The target was a globin from *Spirosoma sordidisoli*; the sequence shown may be one domain of it.

Target sequence: MISLKLTPNEFKALILFVRGVVDIQSRLPIMDQHLSGLVLEQYLGKWRPHQLLAWGQRTAGKEFKLNLPLPVAKALWQEMQYSMLMGWQQLLLGKLDQALINYRNPLLESATYAAAVLDS

Starting binder, the first parent sequence: DEEDEKLSKEERVQAYFILHAYDMIRMNPEEEKAFIKETAEKYDVSEELAAKVFEEKREEFKEFMAEMMGQQ

Modelled complex:
């Protein structure tokens, strides 16, 4: 899981971006669609009404935690590379980029991997 | 989900419009009318209530878009 701490405005920017990607891509033949766009389309439909309401309501801007499966986070990052980003979308990308850079693959953290790297 | 079960019909309509914000800010009047009617039927609310919530959320997202574009 990739964890992001978002403000309501960053969440609104996320929703508009993802819906925009899905809308534009869905008009293309399936052979021309990006896998990253398909991943986002599938995951967008999994959000629950109470989450959307809590995150999307205009309230005093306390951050909240949004957890994304790694494939979804990577797909979002990839689609954001294809687009010109504005305002809170740039802030969202910065948070996403930092979270992905800091991601530690469990296999790379294994004692076997660490031992192999140190054994010269 | 227990929290979903506690939502009023109006709150469910609000959440639905949040999910469809991109579409809502781009609709022409005929598309808006159809979308409002479909949403009212989906959530078993009056068209008047759905239209009121639609207008409120669409204006909120239009203002948000204007602010986001101005921040470039």
């Amino acid at each position: 899981m990739i964890s992001l701490k978002l403000t309501p405005n960053e969440f609104k920017a996320l929703i508009l971006f993802v819906r925009g990607v899905v809308d534009i891509q869905s008009r293309l033949p399936i052979m021309d669609q990006h896998l990253s766009g398909l991943v986002l389309e599938q995951y967008l439909g999994k959000w629950r009404p109470h989450q959307l309401l809590a995150w999307g309501q205009r309230t005093a801007g306390k951050e909240f935690k949004l957890n994304l499966p790694l494939p979804v986070a990577k797909a979002l990052w990839q689609e954001m590379q294809y687009s010109m980003l504005m305002g809170w979308q740039q802030l969202l990308l910065g948070k996403l980029d930092q979270a992905l850079i800091n991601y530690r693959n469990p296999l790379l953290e294994s004692a076997t991997y660490a031992a192999a790297v140190l054994d010269s | 989900d227990e929290e979903d079960e506690k939502l009023s019909k109006e709150e469910r309509v609000q959440a639905y419009f949040i999910l469809h914000a991109y579409d809502m800010i781009r609709m022409n009047p005929e598309e808006e009318k159809a979308f409002i009617k479909e949403t009212a039927e989906k959530y078993d609310v009056s068209e008047e209530l759905a239209a009121k919530v639609f207008e409120e959320k669409r204006e909120e997202f239009k203002e948000f878009m204007a602010e986001m574009m101005g921040q470039q």

All structures and outcomes below are computational predictions, not measurements: whether a mutation strengthened, weakened or preserved binding was judged by computation alone.

## Mutant 1: L7I, F61Q, E67I

In the binder, Leu7 lay in the loop before helix 2 and rested on the target's Pro49, His50 and Leu53. Phe61 and Glu67, both in helix 4, lay against the target's Lys12 and Trp88 respectively. The triple mutant scored far below the parent sequence, which was kept. Its modelled placement on the target was too uncertain for contacts to be read. Swapping aromatic Phe61 for polar glutamine may have contributed, but the three mutations were not separated.

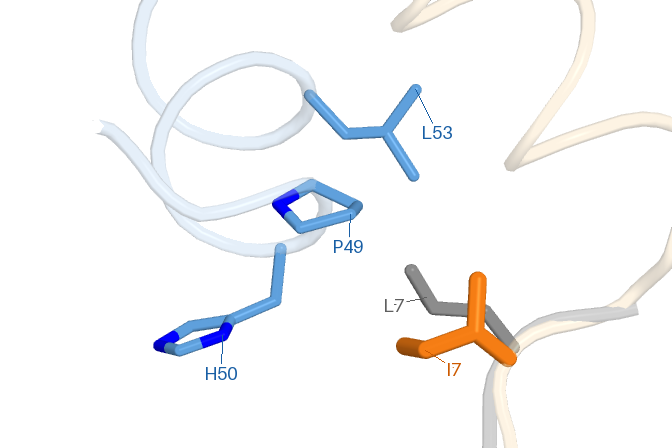
Close-up of L7I laid onto the earlier design's pose, with the old side chain in gray, the new one in orange and the target's Pro49, His50 and Leu53 in blue. Dashes in these pictures mark polar contacts in a single prediction; a bond that most other predictions lack is treated as absent in the text.

## Mutant 2: E11I, Y22R, D23N

All three positions were in helix 2. Glu11 touched the target's Leu53, and Tyr22 covered the target's Arg19, Gly20 and Asp23. The binder's Asp23 formed a salt bridge with the target's Arg19 but sat near the target's Asp23, a like charge. By the model, this mutant was much less likely to bind, and the parent sequence stood. Again no reliable pose emerged. Loss of the aromatic ring at position 22 is one plausible cause, though not an isolated one.

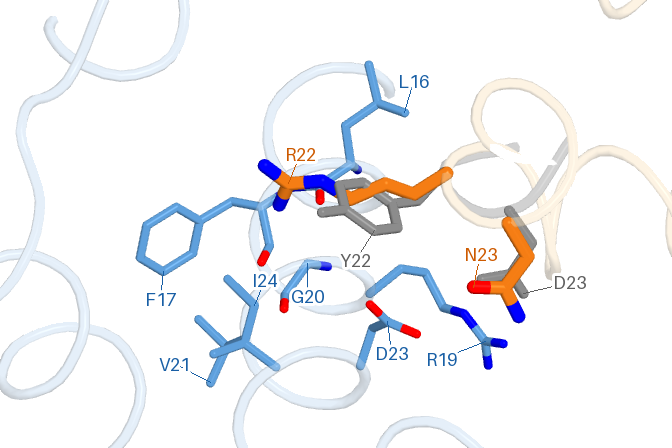
Close-up of Y22R and D23N laid onto the earlier design's pose, with the target's Leu16, Phe17, Arg19, Gly20, Val21, Asp23 and Ile24.

## Mutant 3: L19Y

Leu19, in helix 2 of the binder, packed against the target's Leu44 and Leu52. This single mutation was favored by the calculation, and L19Y entered the parent sequence. Tyr19 kept both leucine contacts and added the target's Arg19. Elsewhere, the binder's Asp4 gained a salt bridge with the target's Arg48, while Asp1 lost its packing there. The larger aromatic side chain probably helped by covering more of the target's surface.

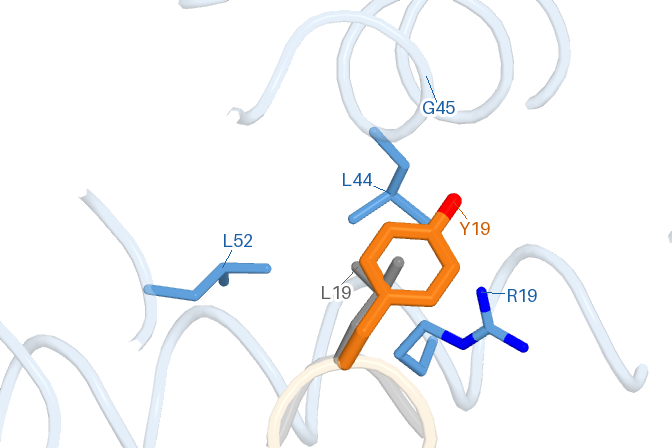
Close-up of L19Y with the target's Arg19, Leu44, Gly45 and Leu52.

## Mutant 4: D1N, H20N, D23E

The binder's Asp1, at the start of the chain, made only marginal contact with the target's Arg48 and His50, as did His20 with Arg19. Asp23 still held its salt bridge to the target's Arg19. The mutant was inferior by the score, so the parent sequence was unchanged. Asn1 and Asn20 remained marginal, and Glu23 preserved the salt bridge. Tyr19 even gained a side-chain hydrogen bond to the backbone of the target's Leu44, while Met68 lost Gly87. These contacts do not explain the result; losing a negative charge near Arg48 through D1N is one possible cost.

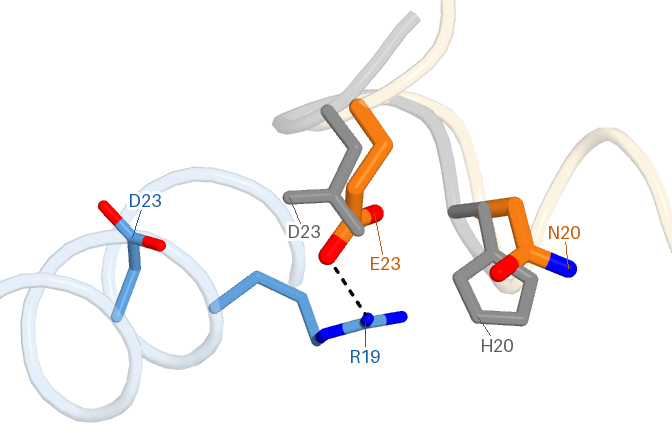
Close-up of D23E and H20N with the target's Arg19 and Asp23.

## Mutant 5: L7M, Y22D, F64Y

Leu7 and Tyr22 had the target contacts described above. Phe64, in helix 4, packed among the target's Asn9, Lys12, Ala13, Leu16 and Trp88. The combination was strongly disfavored by the calculation and was dropped. Met7 reproduced the contacts of Leu7, and the side chain of Tyr64 gained hydrogen bonds to the backbone of the target's Asn9 and Ala13. Asp22, however, left Arg19, Gly20 and Asp23 and met only Leu16. A charged group against that nonpolar leucine was likely a poor match, although the other mutations may have contributed.

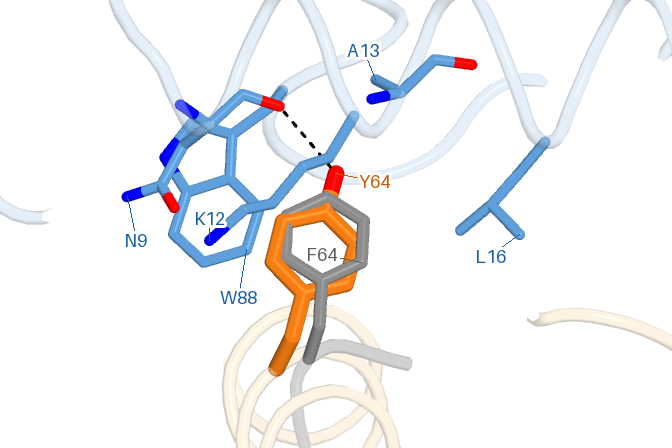
Close-up of F64Y with the target's Asn9, Lys12, Ala13, Leu16 and Trp88.

## Mutant 6: A21F

Ala21, in helix 2, only grazed the target's Leu16. Changed alone to phenylalanine, it gave a mutant that scored below the parent sequence, which was retained. Phe21 found no more than a fleeting contact with the target's Lys12. Tyr22 gained Leu16, but the binder's Phe61 and Phe64 both lost it. The added bulk may have disturbed the neighbouring packing.

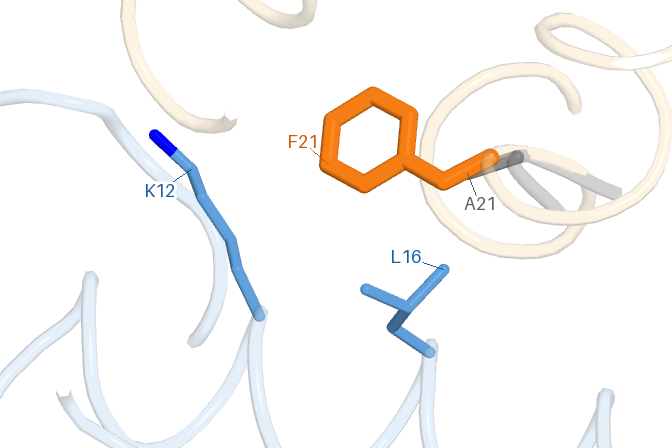
Close-up of A21F with the target's Lys12 and Leu16.

## Mutant 7: I25V, E60A, F64Y

Ile25, in helix 2, brushed the target's Leu16, whereas Glu60, in helix 4, formed a salt bridge with Lys12. Phe64 was still packed as before. This mutant was inferior by a wide margin in the score, and none of its mutations was adopted. Val25 and Ala60 had no lasting target contact. Tyr64 again made side-chain hydrogen bonds to the backbone of Asn9 and Ala13, while Met65 lost Leu16 and Met68 lost Gly87. Removing the negative partner of Lys12 is a reasonable suspect, but the mutations came together.

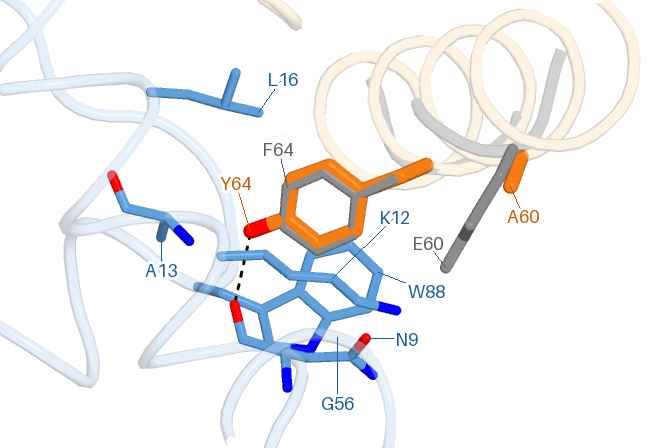
Close-up of F64Y and E60A with the target's Asn9, Lys12, Ala13, Leu16, Gly56 and Trp88.

## Mutant 8: E11P, A21R, R26Y

These three helix 2 positions differed in their surroundings: Glu11 packed on the target's Leu53, Ala21 skirted Leu16, and Arg26 lay near the target's like-charged Arg27. The model rated the mutant far less likely to bind than the parent sequence, which remained in place. The pose could not be trusted, so no new contacts can be described. The long, charged arginine replacing small Ala21 may have fitted badly, but E11P and R26Y cannot be excluded as causes.

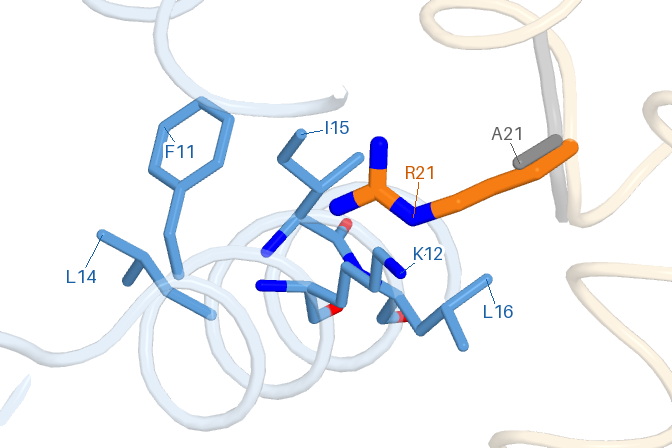
Close-up of A21R laid onto the earlier design's pose, with the target's Phe11, Lys12, Leu14, Ile15 and Leu16.

## Mutant 9: Y22T, K57L, E67D

Tyr22 covered the target's Arg19, Gly20 and Asp23, and Glu67 lay against Trp88. Lys57, in helix 4, had no lasting target contact. Together the mutations scored far below the parent sequence and were discarded. Thr22 retained packing only on Arg19, though it gained a hydrogen bond to the target's Asp23. Leu57 skimmed Trp55, and Asp67 stayed on Trp88. Threonine was probably too small to replace the tyrosine's coverage, a reading the other two mutations leave open.

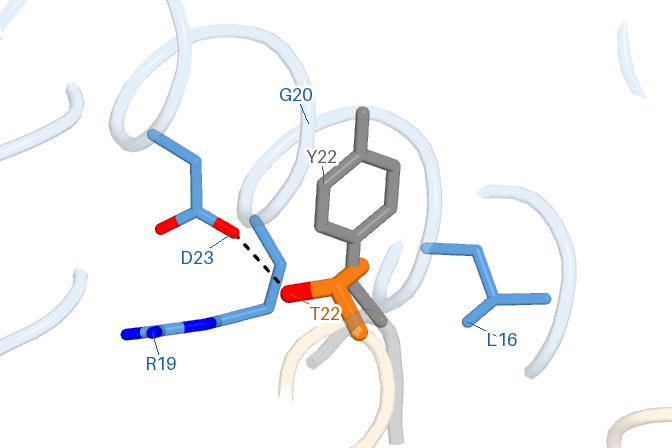
Close-up of Y22T with the target's Leu16, Arg19, Gly20 and Asp23.

## Mutant 10: R12H, H20N, F64V

In helix 2, Arg12 had no lasting target contact and His20 only brushed the target's Arg19. Phe64, in helix 4, packed on Asn9, Lys12, Ala13, Leu16 and Trp88. The mutant was superior by the score, and all three mutations joined the parent sequence. His12 now packed on the target's Pro49, while Asn20 stayed marginal. Val64 kept Lys12, Ala13 and Leu16 but gave up Asn9 and Trp88. Nearby, Phe61 gained Ile15. The new contact from His12 may have helped, but the gain belongs to the set.

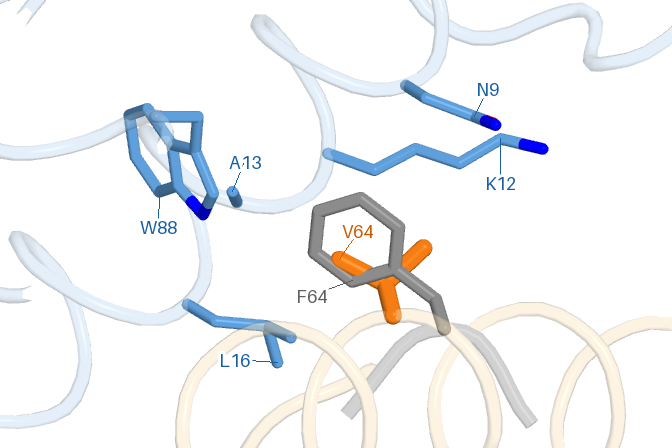
Close-up of F64V with the target's Asn9, Lys12, Ala13, Leu16 and Trp88.

## Mutant 11: D4G, D23N, I25W

Asp4, in helix 1, paired with the target's Arg48, packed on Pro49 and hydrogen-bonded to His50, including its backbone. The binder's Asp23 held the target's Arg19, and Ile25 grazed Leu16. The calculation disfavored this mutant heavily, leaving the parent sequence as it was. Gly4 and Trp25 had no steady contact, and Asn23 was marginal. Asn20 gained a hydrogen bond to Arg19, but Glu60 lost its salt bridge with Lys12. Glycine's lack of a charged side chain to meet Arg48 likely mattered, though it was not tested alone.

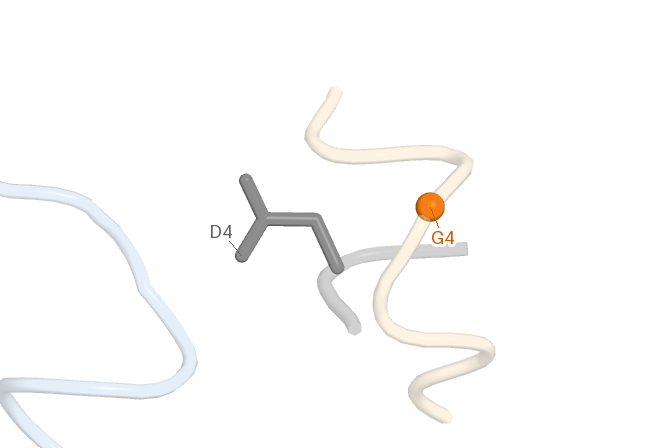
Close-up of D4G, with the old binder laid onto the new pose and no target residue close enough to be drawn.

## Mutant 12: A21L

Ala21 was again changed alone, from its slight contact with the target's Leu16. By the model, the mutant was less likely to bind, so alanine stayed. Leu21 touched Leu16 no more firmly than alanine had. Tyr22 gained a hydrogen bond to the target's Asp23 and Val64 gained Asn9, whereas Phe61 lost Ile15 and Met68 lost Gln89. This mixed exchange does not settle the cause; extra size at position 21 may again have been unwelcome.

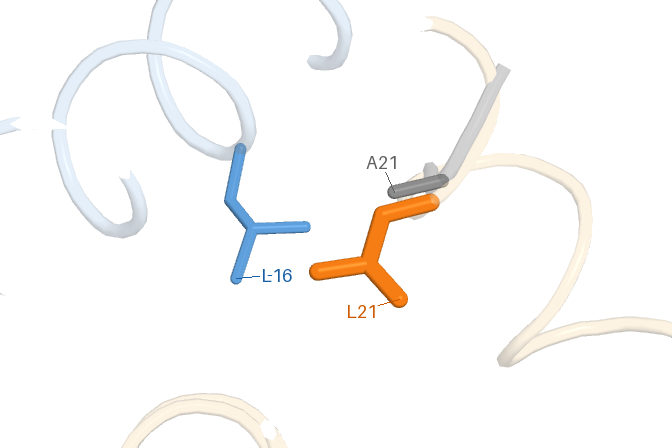
Close-up of A21L with the target's Leu16.

## Mutant 13: E11Q, D23S, K62R

Glu11 packed on the target's Leu53. The binder's Asp23 paired with the target's Arg19 while crowding the like-charged Asp23, and Lys62, in helix 4, had no lasting target contact. The mutant scored above the parent sequence, and its three mutations were carried forward. Gln11 stayed on Leu53, Ser23 only grazed the target's Asp23, and Arg62 remained free of contact. Tyr19 regained packing on Arg19, and Asn20 formed a hydrogen bond to it. Relief of the repulsion at Asp23 may have outweighed the lost salt bridge, but D23S was not isolated.

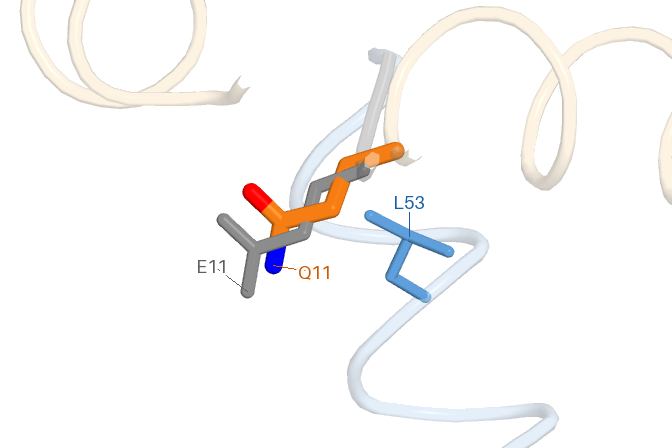
Close-up of E11Q with the target's Leu53.

## Mutant 14: A21K

Ala21, still beside the target's Leu16, was replaced alone by lysine. The result was far inferior by the score, and the parent sequence kept its alanine. Lys21 just reached the target's Lys12. Tyr19 lost its side-chain hydrogen bond to the backbone of Leu44, and Phe61 lost its packing on Lys12. Placing one positive charge near another was probably unfavorable, on top of the added size.

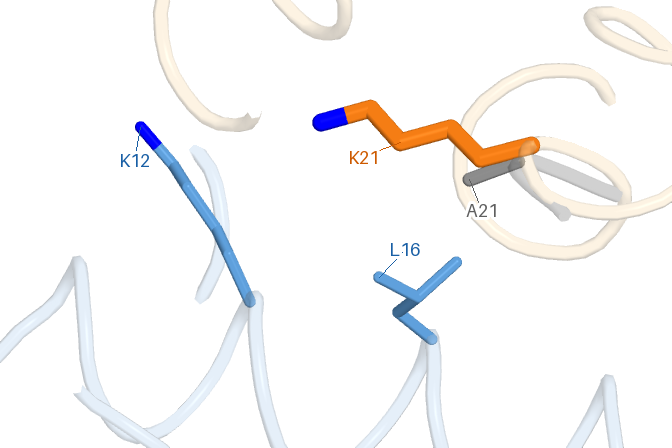
Close-up of A21K with the target's Lys12 and Leu16.

## Mutant 15: E3L, F17Y, Y19L

Glu3, in helix 1, packed on the target's His50, and Phe17, in helix 2, had no lasting target contact. Tyr19 packed on Arg19, Leu44 and Leu52; its side chain hydrogen-bonded to the backbone of Leu44, and its own backbone to Arg19. The mutant was disfavored by the calculation and was not kept. Leu3 still met His50, and Tyr17 remained without contact. Leu19 preserved only the backbone hydrogen bond to Arg19. The loss of tyrosine's aromatic and polar contacts probably contributed.

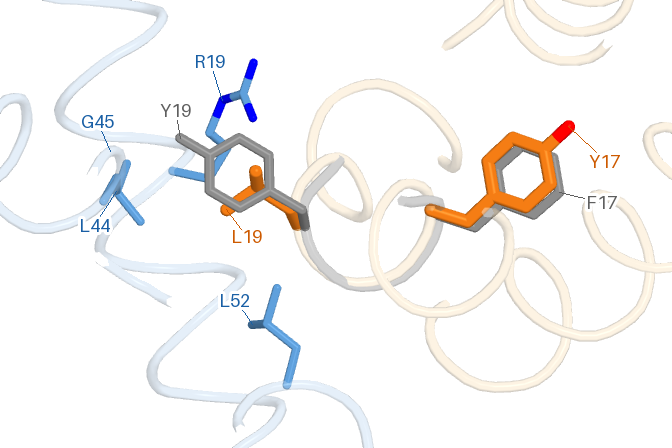
Close-up of Y19L and F17Y with the target's Arg19, Leu44, Gly45 and Leu52.

## Mutant 16: Q11M, A21V, V64Y

Gln11 packed on the target's Leu53, Ala21 skirted Leu16, and Val64 packed on Lys12 and Trp88. This mutant scored far below the parent sequence, which was retained. Locally, contacts grew: Met11 held Leu53, Val21 packed on Leu16, and Tyr64 regained hydrogen bonds to the backbone of Asn9 and Ala13. Yet Tyr19 lost its bond to the backbone of Leu44, and Asn20 its bond to Arg19. The binder's Arg26 also returned to the vicinity of the target's Arg27, where like charges may have added a penalty.

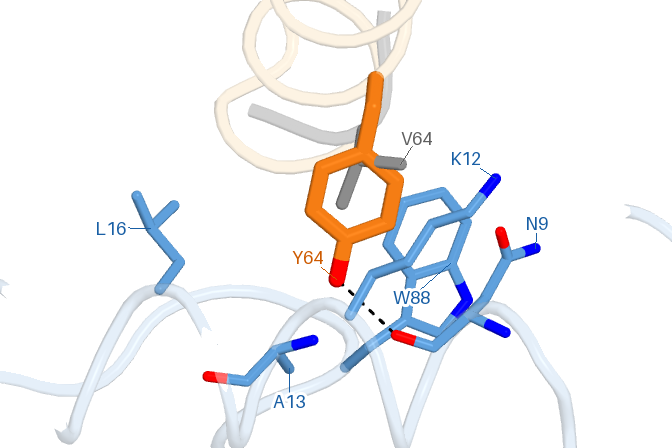
Close-up of V64Y with the target's Asn9, Lys12, Ala13, Leu16 and Trp88.

## Mutant 17: I18V, Y19Q, E67A

Ile18, in helix 2, packed on the target's Leu52, Tyr19 had the contacts listed for Mutant 15, and Glu67 lay against Trp88. The model judged the mutant less likely to bind, and the parent sequence held. Val18 and Ala67 kept their partners. Gln19 retained both hydrogen bonds but none of the packing on Arg19, Leu44 and Leu52. Hydrogen bonding without an aromatic surface was apparently not enough there, although the other mutations may have added to the loss.

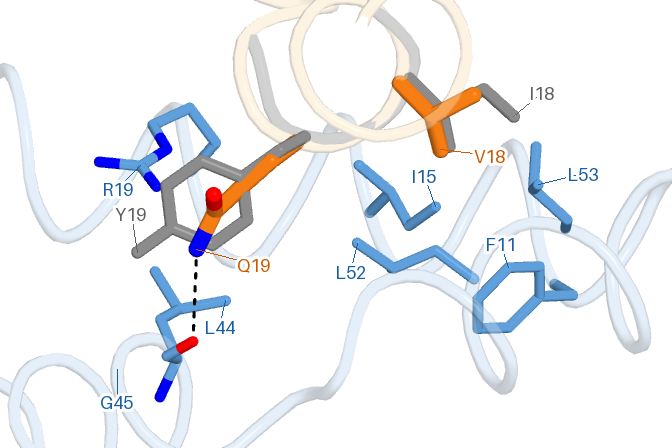
Close-up of Y19Q and I18V with the target's Phe11, Ile15, Arg19, Leu44, Gly45, Leu52 and Leu53.

## Mutant 18: Q11G, Y19M, Q71N

Gln11 packed on the target's Leu53, Tyr19 was bound as before, and Gln71, in helix 4, packed on Gly87. The mutant was inferior by the score, and its mutations were rejected. Gly11 scarcely met Leu53, and Asn71 had no lasting contact. Met19 packed on Leu44, Trp47 and Leu52, but lost its packing on Arg19 and the side-chain hydrogen bond to the backbone of Leu44. Methionine's nonpolar chain could not supply tyrosine's polar contact, which may explain part of the decline.

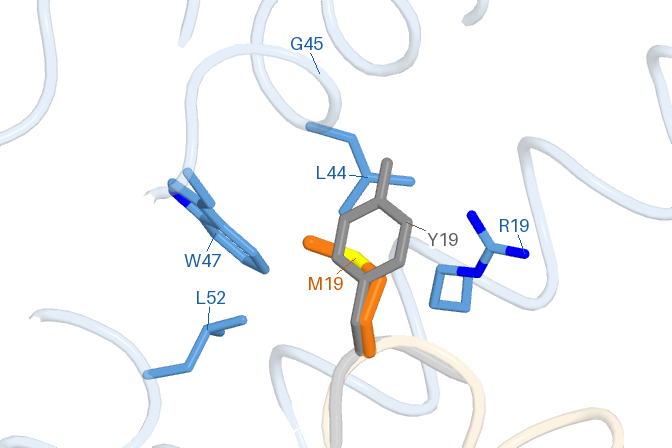
Close-up of Y19M with the target's Arg19, Leu44, Gly45, Trp47 and Leu52.

## The best design

The best design was the parent sequence established by Mutant 13, carrying E11Q, R12H, L19Y, H20N, D23S, K62R and F64V. It scored far above the starting binder, and its modelled interface was confident.

Best design: DEEDEKLSKEQHVQAYFIYNAYSMIRMNPEEEKAFIKETAEKYDVSEELAAKVFEEKREEFREVMAEMMGQQ

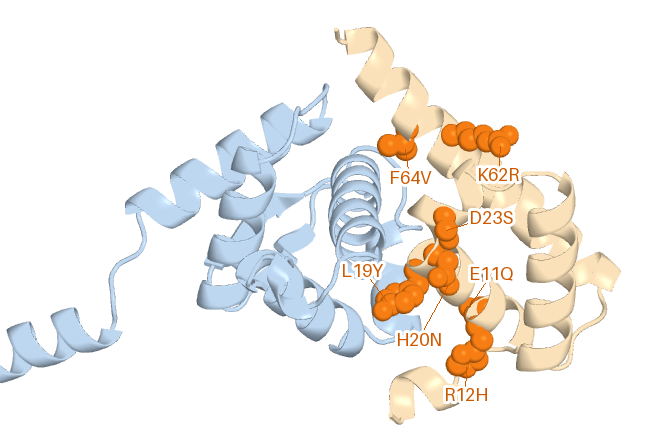
The whole final complex, with the target in pale blue, the binder in pale orange and the side chains that differ from the start as orange spheres.

## What this target wants from a binder

The predictions most clearly favored tyrosine at position 19, against the target's Arg19, Leu44 and Leu52. It won alone over leucine, and leucine, glutamine and methionine each appeared later in losing mutants. Position 21 favored small alanine: phenylalanine, leucine and lysine all lost as single mutations, lysine by the most.

Other lessons are less certain because mutations came together. An aromatic residue at position 22 seems worth keeping, since arginine, aspartate and threonine all appeared in heavily disfavored mutants. At position 64, valine belonged to a winning set, while tyrosine appeared in three heavily disfavored ones despite its added hydrogen bonds. Glutamine at position 11 and serine at position 23 also arrived in a winning set; the serine avoids a negative charge beside the target's Asp23.

Around this core, the predictions favored keeping acidic Asp4 and Glu60 to face the target's Arg48 and Lys12, and nonpolar Leu7 and Phe61 near Pro49 and Lys12. They advise against bulk or positive charge at position 21, and against counting a new contact as a gain in itself.